# Fitting a helical minibinder to a bacterial Aha1-like protein

The binder covers a largely nonpolar surface formed by a helical stretch and neighboring strands and loops. The target is a bacterial Activator of Hsp90 ATPase homologue 1/2-like C-terminal domain-containing protein.

Target sequence: MTTFSTKRAIPASPSSVFAAFQNPDRLARWWGPHGFTNTFETFEFQPGGKWVFSMHGPDGKTYPNESMFVSIVPNSEIVIRHVCQPHFQLTITLQEHPAGTLLAWEQAFDDDSVANAIRHIVETANEQNLDRLCAEVQSDALSAS

Starting binder, 63 residues: SSESSNDVAILHFAMQYFGAIGDPKKMSPEDRRALIDLVKKLRKKVPPEDKKEADRFIEKLRQ

In silico complex, binder last:
């Protein structure tokens, strides 16, 4: 099992960061690397719930995605199983931090050879995805203020 | 899903994300070779249209 891990300090509370996952309109805005948009078909944000959606790339192509929420601990942890290929489990943890939230992003691939072949792509995509999360969370905070 | 459908899904994932964010010149030689080798393996198991896309992708990776 090959795991890609990263962390991000986000200047917002754990509940504010968690809300960006829980709200489907928001999640659809920031999910994926730069240039991607999303159309959700099913979004059952609960332990064992299905998350079925299409990702729309900047190349003009659309790809189906099937995932499941393995576990959800409000304001603290979200575990997602990517059930279509490539198979991986994504664990997101949110911890209180003096600057707001320390988010940990841990992505464990089932197939080591696949993971090693796509390492550059995956590591780059994860950082961009977190950039978009930060922007989404900060945009909402300004609106709420 | 069929075995061919699974291979197509991996191929599309790699091509989709690379097309959006990838740069062959920023990849280590090892990472580039590993990706090319994966795509070649998948190419053997996918329908003709996906083989054509895989060939174009390999060519892009070699530039």
């Amino acid at each position: 099992m090959t795991t890609f891990s990263t962390k991000r300090a986000i200047p917002a509370s754990p509940s504010s960061v968690f809300a960006a996952f829980q709200n489907p309109d928001r999640l659809a805005r920031w999910w994926g690397p730069h240039g991607f948009t999303n159309t959700f078909e099913t979004f059952e944000f609960q332990p064992g719930g299905k998350w079925v959606f299409s990702m729309h790339g900047p190349d003009g192509k659309t790809y189906p995605n099937e995932s499941m929420f393995v576990s959800i601990v409000p304001n603290s942890e979200i575990v997602i199983r990517h059930v279509c290929q490539p198979h991986f489990q994504l664990t997101i943890t949110l911890q209180e931090h003096p600057a707001g939230t320390l988010l940990a992003w841990e992505q464990a691939f089932d197939d080591d050879s696949v993971a090693n072949a796509i390492r550059h792509i995956v590591e780059t995509a994860n950082e961009q995805n977190l950039d978009r999360l930060c922007a989404e969370v900060q945009s909402d905070a300004l609106s709420a203020s | 899903s069929s075995e061919s459908s699974n291979d197509v899904a991996i191929l599309h994932f790699a091509m989709q994300y690379f097309g959006a964010i990838g740069d062959p010149k920023k990849m280590s030689p090892e990472d580039r070779r590993a990706l090319i080798d994966l795509v070649k393996k998948l190419r053997k198991k996918v329908p003709p249209e996906d083989k054509k896309e895989a060939d174009r992708f390999i060519e892009k990776l070699r530039q």

All structures and outcomes here are computational predictions, not laboratory measurements. Each mutant is built from and compared with the current lead, initially the starting binder.

## The contact face of helix 1

The first mutant is Ile10→Ser/His12→Trp/Ile21→Leu. Binder Ile10 touches target Gln85, His12 meets target Tyr63, and Ile21 lies among target Pro33, Ile121, Thr124, Ala125 and Gln128. The combination is predicted to be severely damaging. No reliable binding pose emerges, and no single change can be blamed.

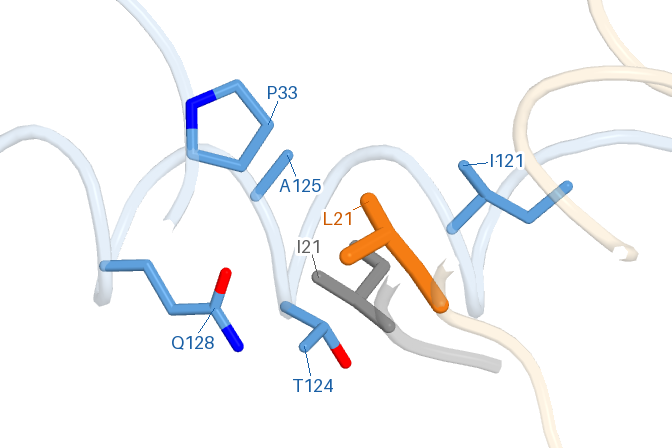
Ile21→Leu, with the old side chain gray, the new one orange, and target Pro33, Ile121, Thr124, Ala125 and Gln128 blue. Only one of the repeated predictions is pictured each time, with dashes for its possible hydrogen bonds; the discussion ignores those that don't recur across predictions.

Phe13→Ala removes a ring that rests against target Pro86 and Ile118. Computed binding goes down sharply. The binder cannot be placed with confidence, suggesting that the ring anchors it.

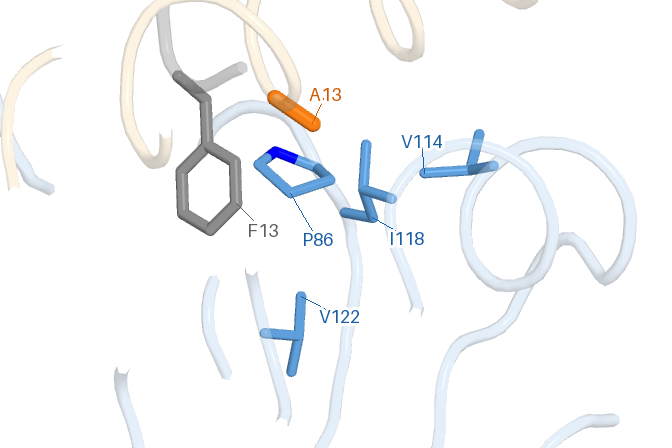
Phe13→Ala with target Pro86, Val114, Ile118 and Val122.

Ala14→Met lengthens a side chain that only grazes target Ile118 and Ile121. This mutant is predicted to bind more weakly. Methionine reaches target Ile118 while binder Phe13 loses that contact, so the two may compete for space.

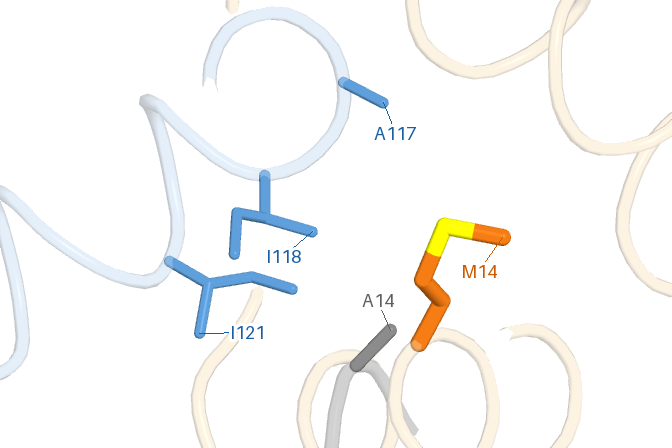
Ala14→Met with target Ala117, Ile118 and Ile121.

Phe13→Tyr adds a hydroxyl to the ring lying on target Pro86 and Ile118. The change is predicted to be tolerated, with no clear gain, and is not kept. Both contacts persist, as might be expected when the ring is preserved.

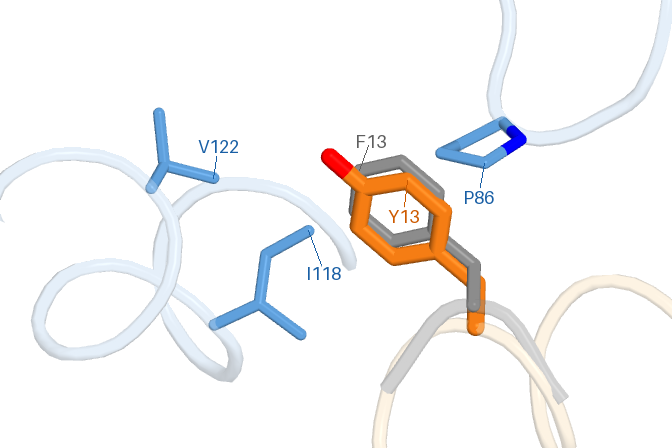
Phe13→Tyr with target Pro86, Ile118 and Val122.

Phe13→Val puts a short, branched side chain at the same site. It is expected to reduce affinity. Valine finds no lasting partner on the target, which suggests that this position needs reach as well as hydrophobicity.

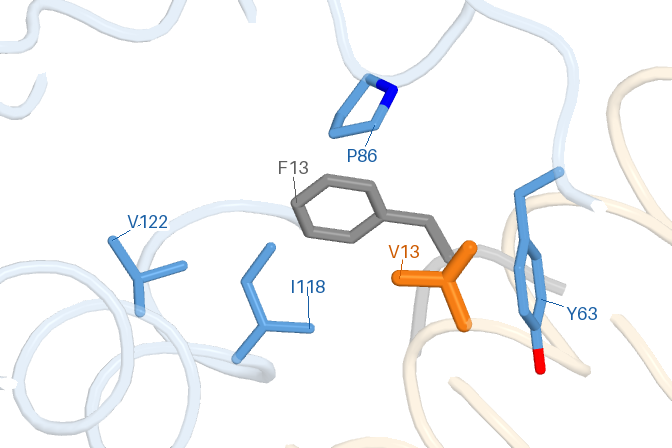
Phe13→Val with target Tyr63, Pro86, Ile118 and Val122.

Phe13→Ser offers target Pro86 and Ile118 a small polar group in place of the ring. Computed binding falls steeply. Serine touches target Pro86 and hydrogen-bonds to the backbone of Gln85, and the binder shifts. The hydrogen bond apparently cannot replace the ring's nonpolar packing.

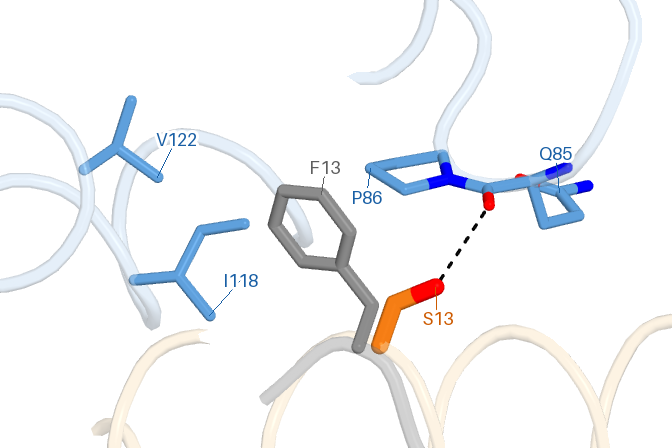
Phe13→Ser with target Gln85, Pro86, Ile118 and Val122.

Ala14→Glu places an acid where alanine brushes target Ile118 and Ile121. The mutant is predicted to bind far more weakly. It has no dependable pose. As with methionine, size may be the problem, here compounded by a charge among nonpolar groups.

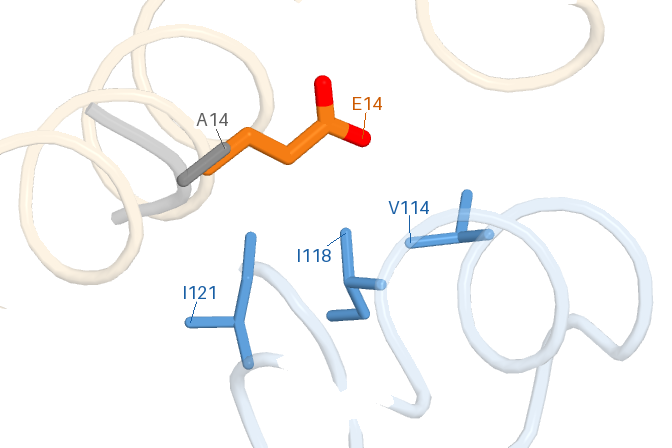
Ala14→Glu with target Val114, Ile118 and Ile121.

## The flanks of helix 1 and the adjoining helix 2

Ile10→Leu/Phe18→Tyr/Ala34→Phe alters residues touching target Gln85, Ile121 and Ala117, respectively. The set is expected to reduce affinity greatly. Binder Leu10 meets target Val114 instead, Tyr18 only skims target Ile121, and Phe34 stays on target Ala117 while binder Leu35 loses it. Crowding at helix 2 is plausible, but the effects cannot be separated.

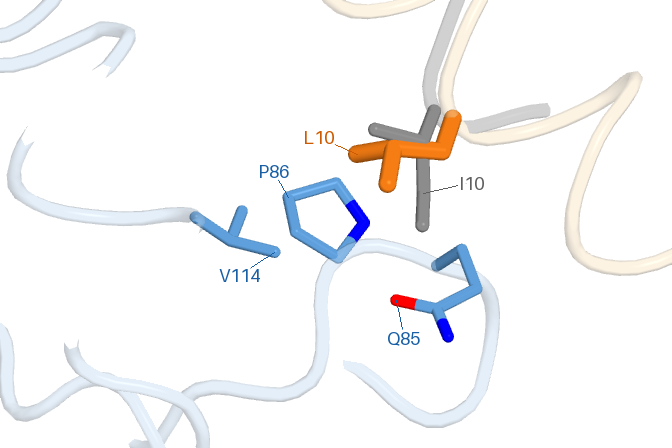
Ile10→Leu with target Gln85, Pro86 and Val114.

His12→Lys replaces a ring lying against target Tyr63 with a flexible, positively charged chain. Computed binding goes up, and this mutant becomes the current lead. Lysine makes no persistent target contact in this structure, so the contacts do not explain the gain.

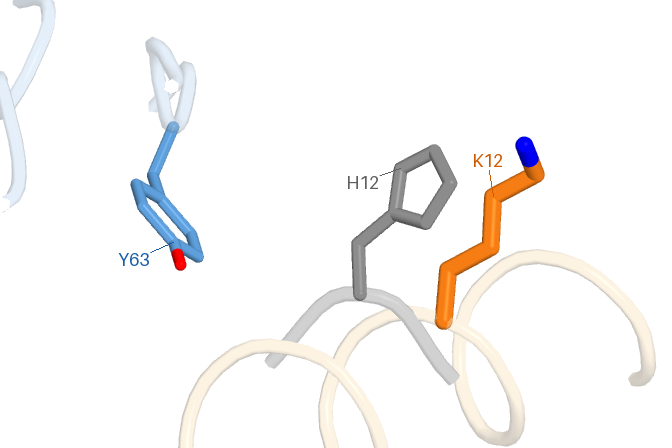
His12→Lys with target Tyr63.

Next comes Tyr17→Phe/Ala20→Lys/Leu35→Gln. In the current lead, Tyr17 touches target Phe36, Tyr63 and Ile121, Ala20 meets target Phe36 and Pro58, and Leu35 grazes target Ala117. The combination is predicted to be highly damaging. Its placement is uncertain; lysine may fit poorly in alanine's nonpolar site, though either other change could be responsible.

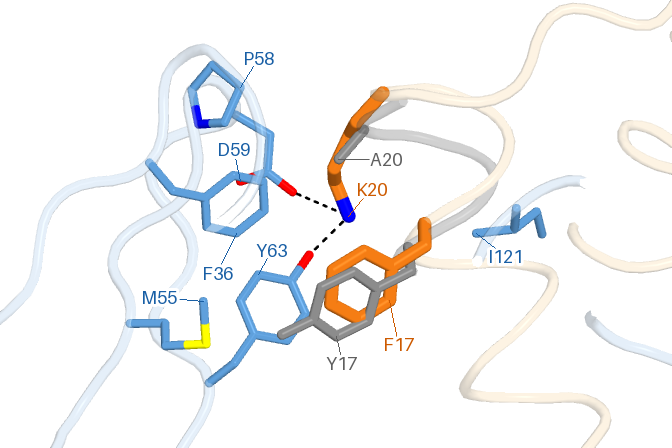
Tyr17→Phe/Ala20→Lys with target Phe36, Met55, Pro58, Asp59, Tyr63 and Ile121.

Phe18→Tyr, now made alone, modifies a ring contacting target His120 and Ile121. It is predicted to be advantageous and joins Lys12 in the current lead. Tyrosine retains target Ile121, while binder Phe13 gains target His82 and Phe88, and binder Ile10 gains target Pro86. Some contacts with target Pro33, Phe36 and Pro58 disappear. The benefit may come indirectly from reseating helix 1. The earlier triple mutant containing this change was thus a poor guide to its individual worth.

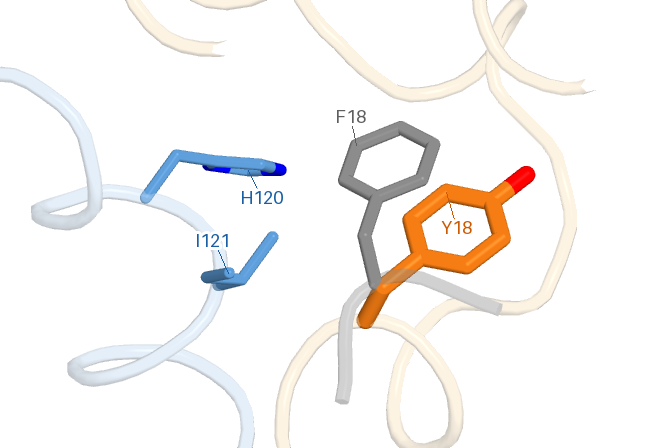
Phe18→Tyr with target His120 and Ile121.

## The helix 3 contact

Glu53→Tyr replaces the acid that forms a salt bridge with target Lys61. A large drop in computed binding follows. No convincing pose remains, suggesting that the charge pair matters, although the added bulk could also contribute.

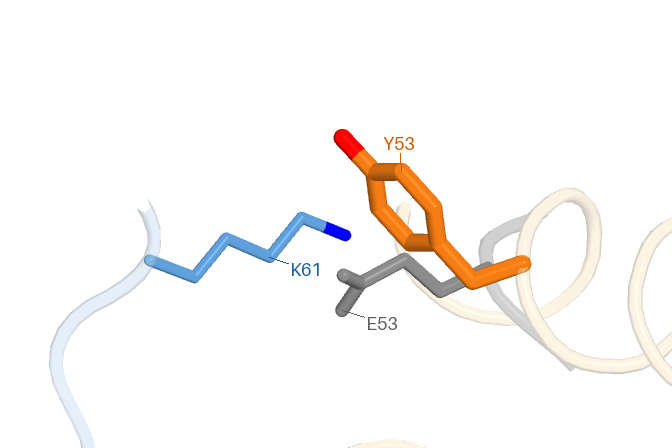
Glu53→Tyr with target Lys61.

## Where helix 1 meets the target's loops

Ile10→Val trims a carbon from a side chain now touching target Gln85, Pro86 and Val114. Weaker binding is predicted. Valine keeps the latter two partners but loses Gln85, probably because it is too short.

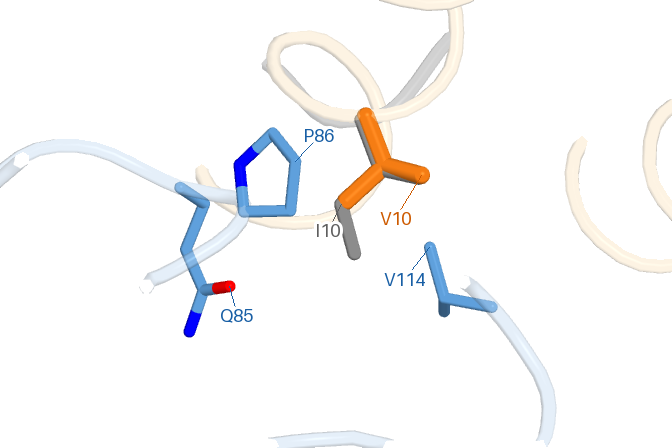
Ile10→Val with target Gln85, Pro86 and Val114.

Ala9→Asn/Gln16→Met/Gly19→Met spans much of helix 1. Binder Ala9 touches target Gln85, Gln16 lies on target Phe36 and Tyr63, and Gly19 has no regular partner. Together the changes are expected to enhance affinity, and all three enter the current lead. Asn9 keeps target Gln85, Met16 adds target Met55, and Met19 reaches target Phe36 and Asp59. The flexible methionines may bury more nonpolar surface, and replacing glycine may steady the helix, but the credit belongs to the set.

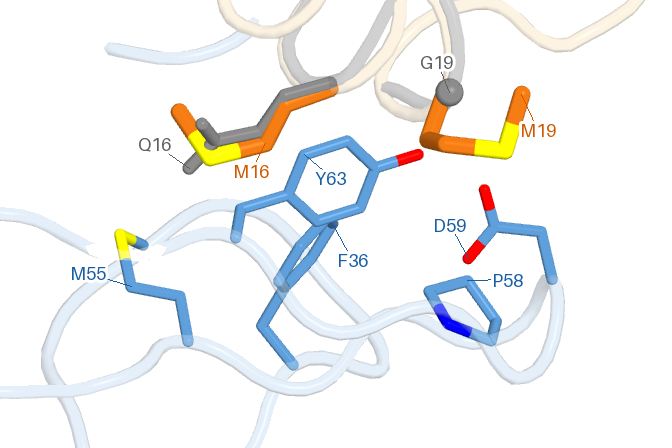
Gln16→Met/Gly19→Met with target Phe36, Met55, Pro58, Asp59 and Tyr63.

Ile10→Phe brings a ring to the position touching target Gln85, Pro86 and Val114. The mutant is predicted to bind much more weakly. Those partners remain, but the binder moves and its Phe13 loses target His82 and Pro86. The larger residue seems to dislodge the neighboring anchor.

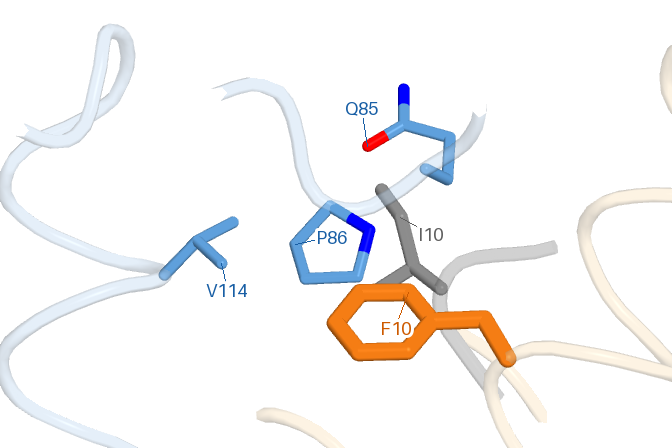
Ile10→Phe with target Gln85, Pro86 and Val114.

## The target's helical stretch and the interface edges

Ala20→Gly/Met27→Lys/Glu53→Gln alters three separate contacts. Binder Ala20 now sits against target Thr124 and Ala125, its backbone hydrogen-bonded to target Gln128. Met27, in a binder loop, covers target His120 and Ile121, and binder Glu53 pairs with target Lys61. Computed binding goes far down. Gly20 makes only glancing contacts, Lys27 keeps only target His120, and Gln53 has no stable partner. Lost packing, greater helix flexibility and the missing salt bridge could each contribute.

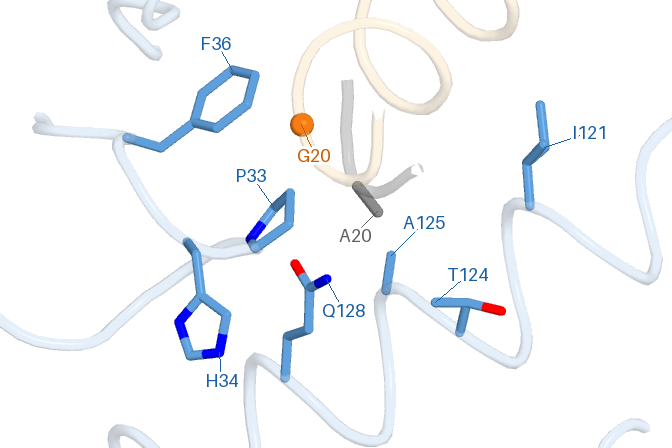
Ala20→Gly with nearby target residues, including Phe36, Thr124, Ala125 and Gln128.

## The whole interface

The best design carries Ala9→Asn/His12→Lys/Gln16→Met/Phe18→Tyr/Gly19→Met. It is predicted to bind far more tightly than the starting binder, and its interface is modelled with confidence.

Final sequence: SSESSNDVNILKFAMMYYMAIGDPKKMSPEDRRALIDLVKKLRKKVPPEDKKEADRFIEKLRQ

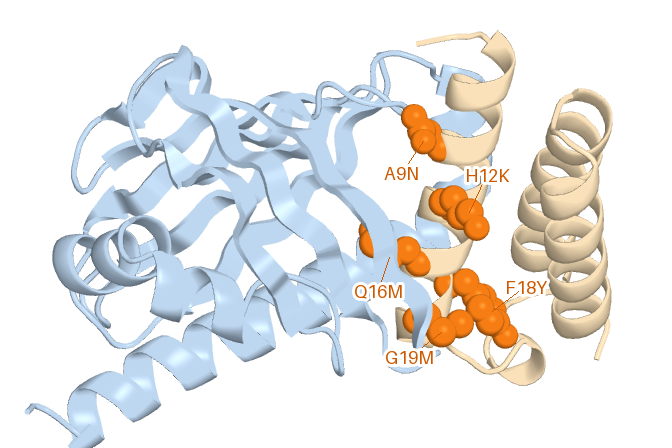
The final complex, with the target pale blue, the binder pale orange, and side chains that differ from the start as orange spheres.

The predictions favor an interface carried by binder helix 1. Position 13 needs an aromatic ring, with phenylalanine fitting among target His82, Pro86, Phe88, Phe109 and Ile118. Position 10 suits isoleucine over smaller valine or larger phenylalanine, and position 14 is best left as small as alanine. Binder Lys12 and Tyr18 are each favored, while Asn9, Met16 and Met19 are favored as a group, with both methionines on target Phe36.

Binder Tyr17, Ala20, Ile21 and Met27 supply mostly nonpolar packing against the target's helical stretch, though none is changed in isolation. An acid at binder position 53 is favored opposite target Lys61. The predictions argue against removing that acid or the ring at 13, adding bulk or charge at 14, and shrinking or enlarging the side chain at 10.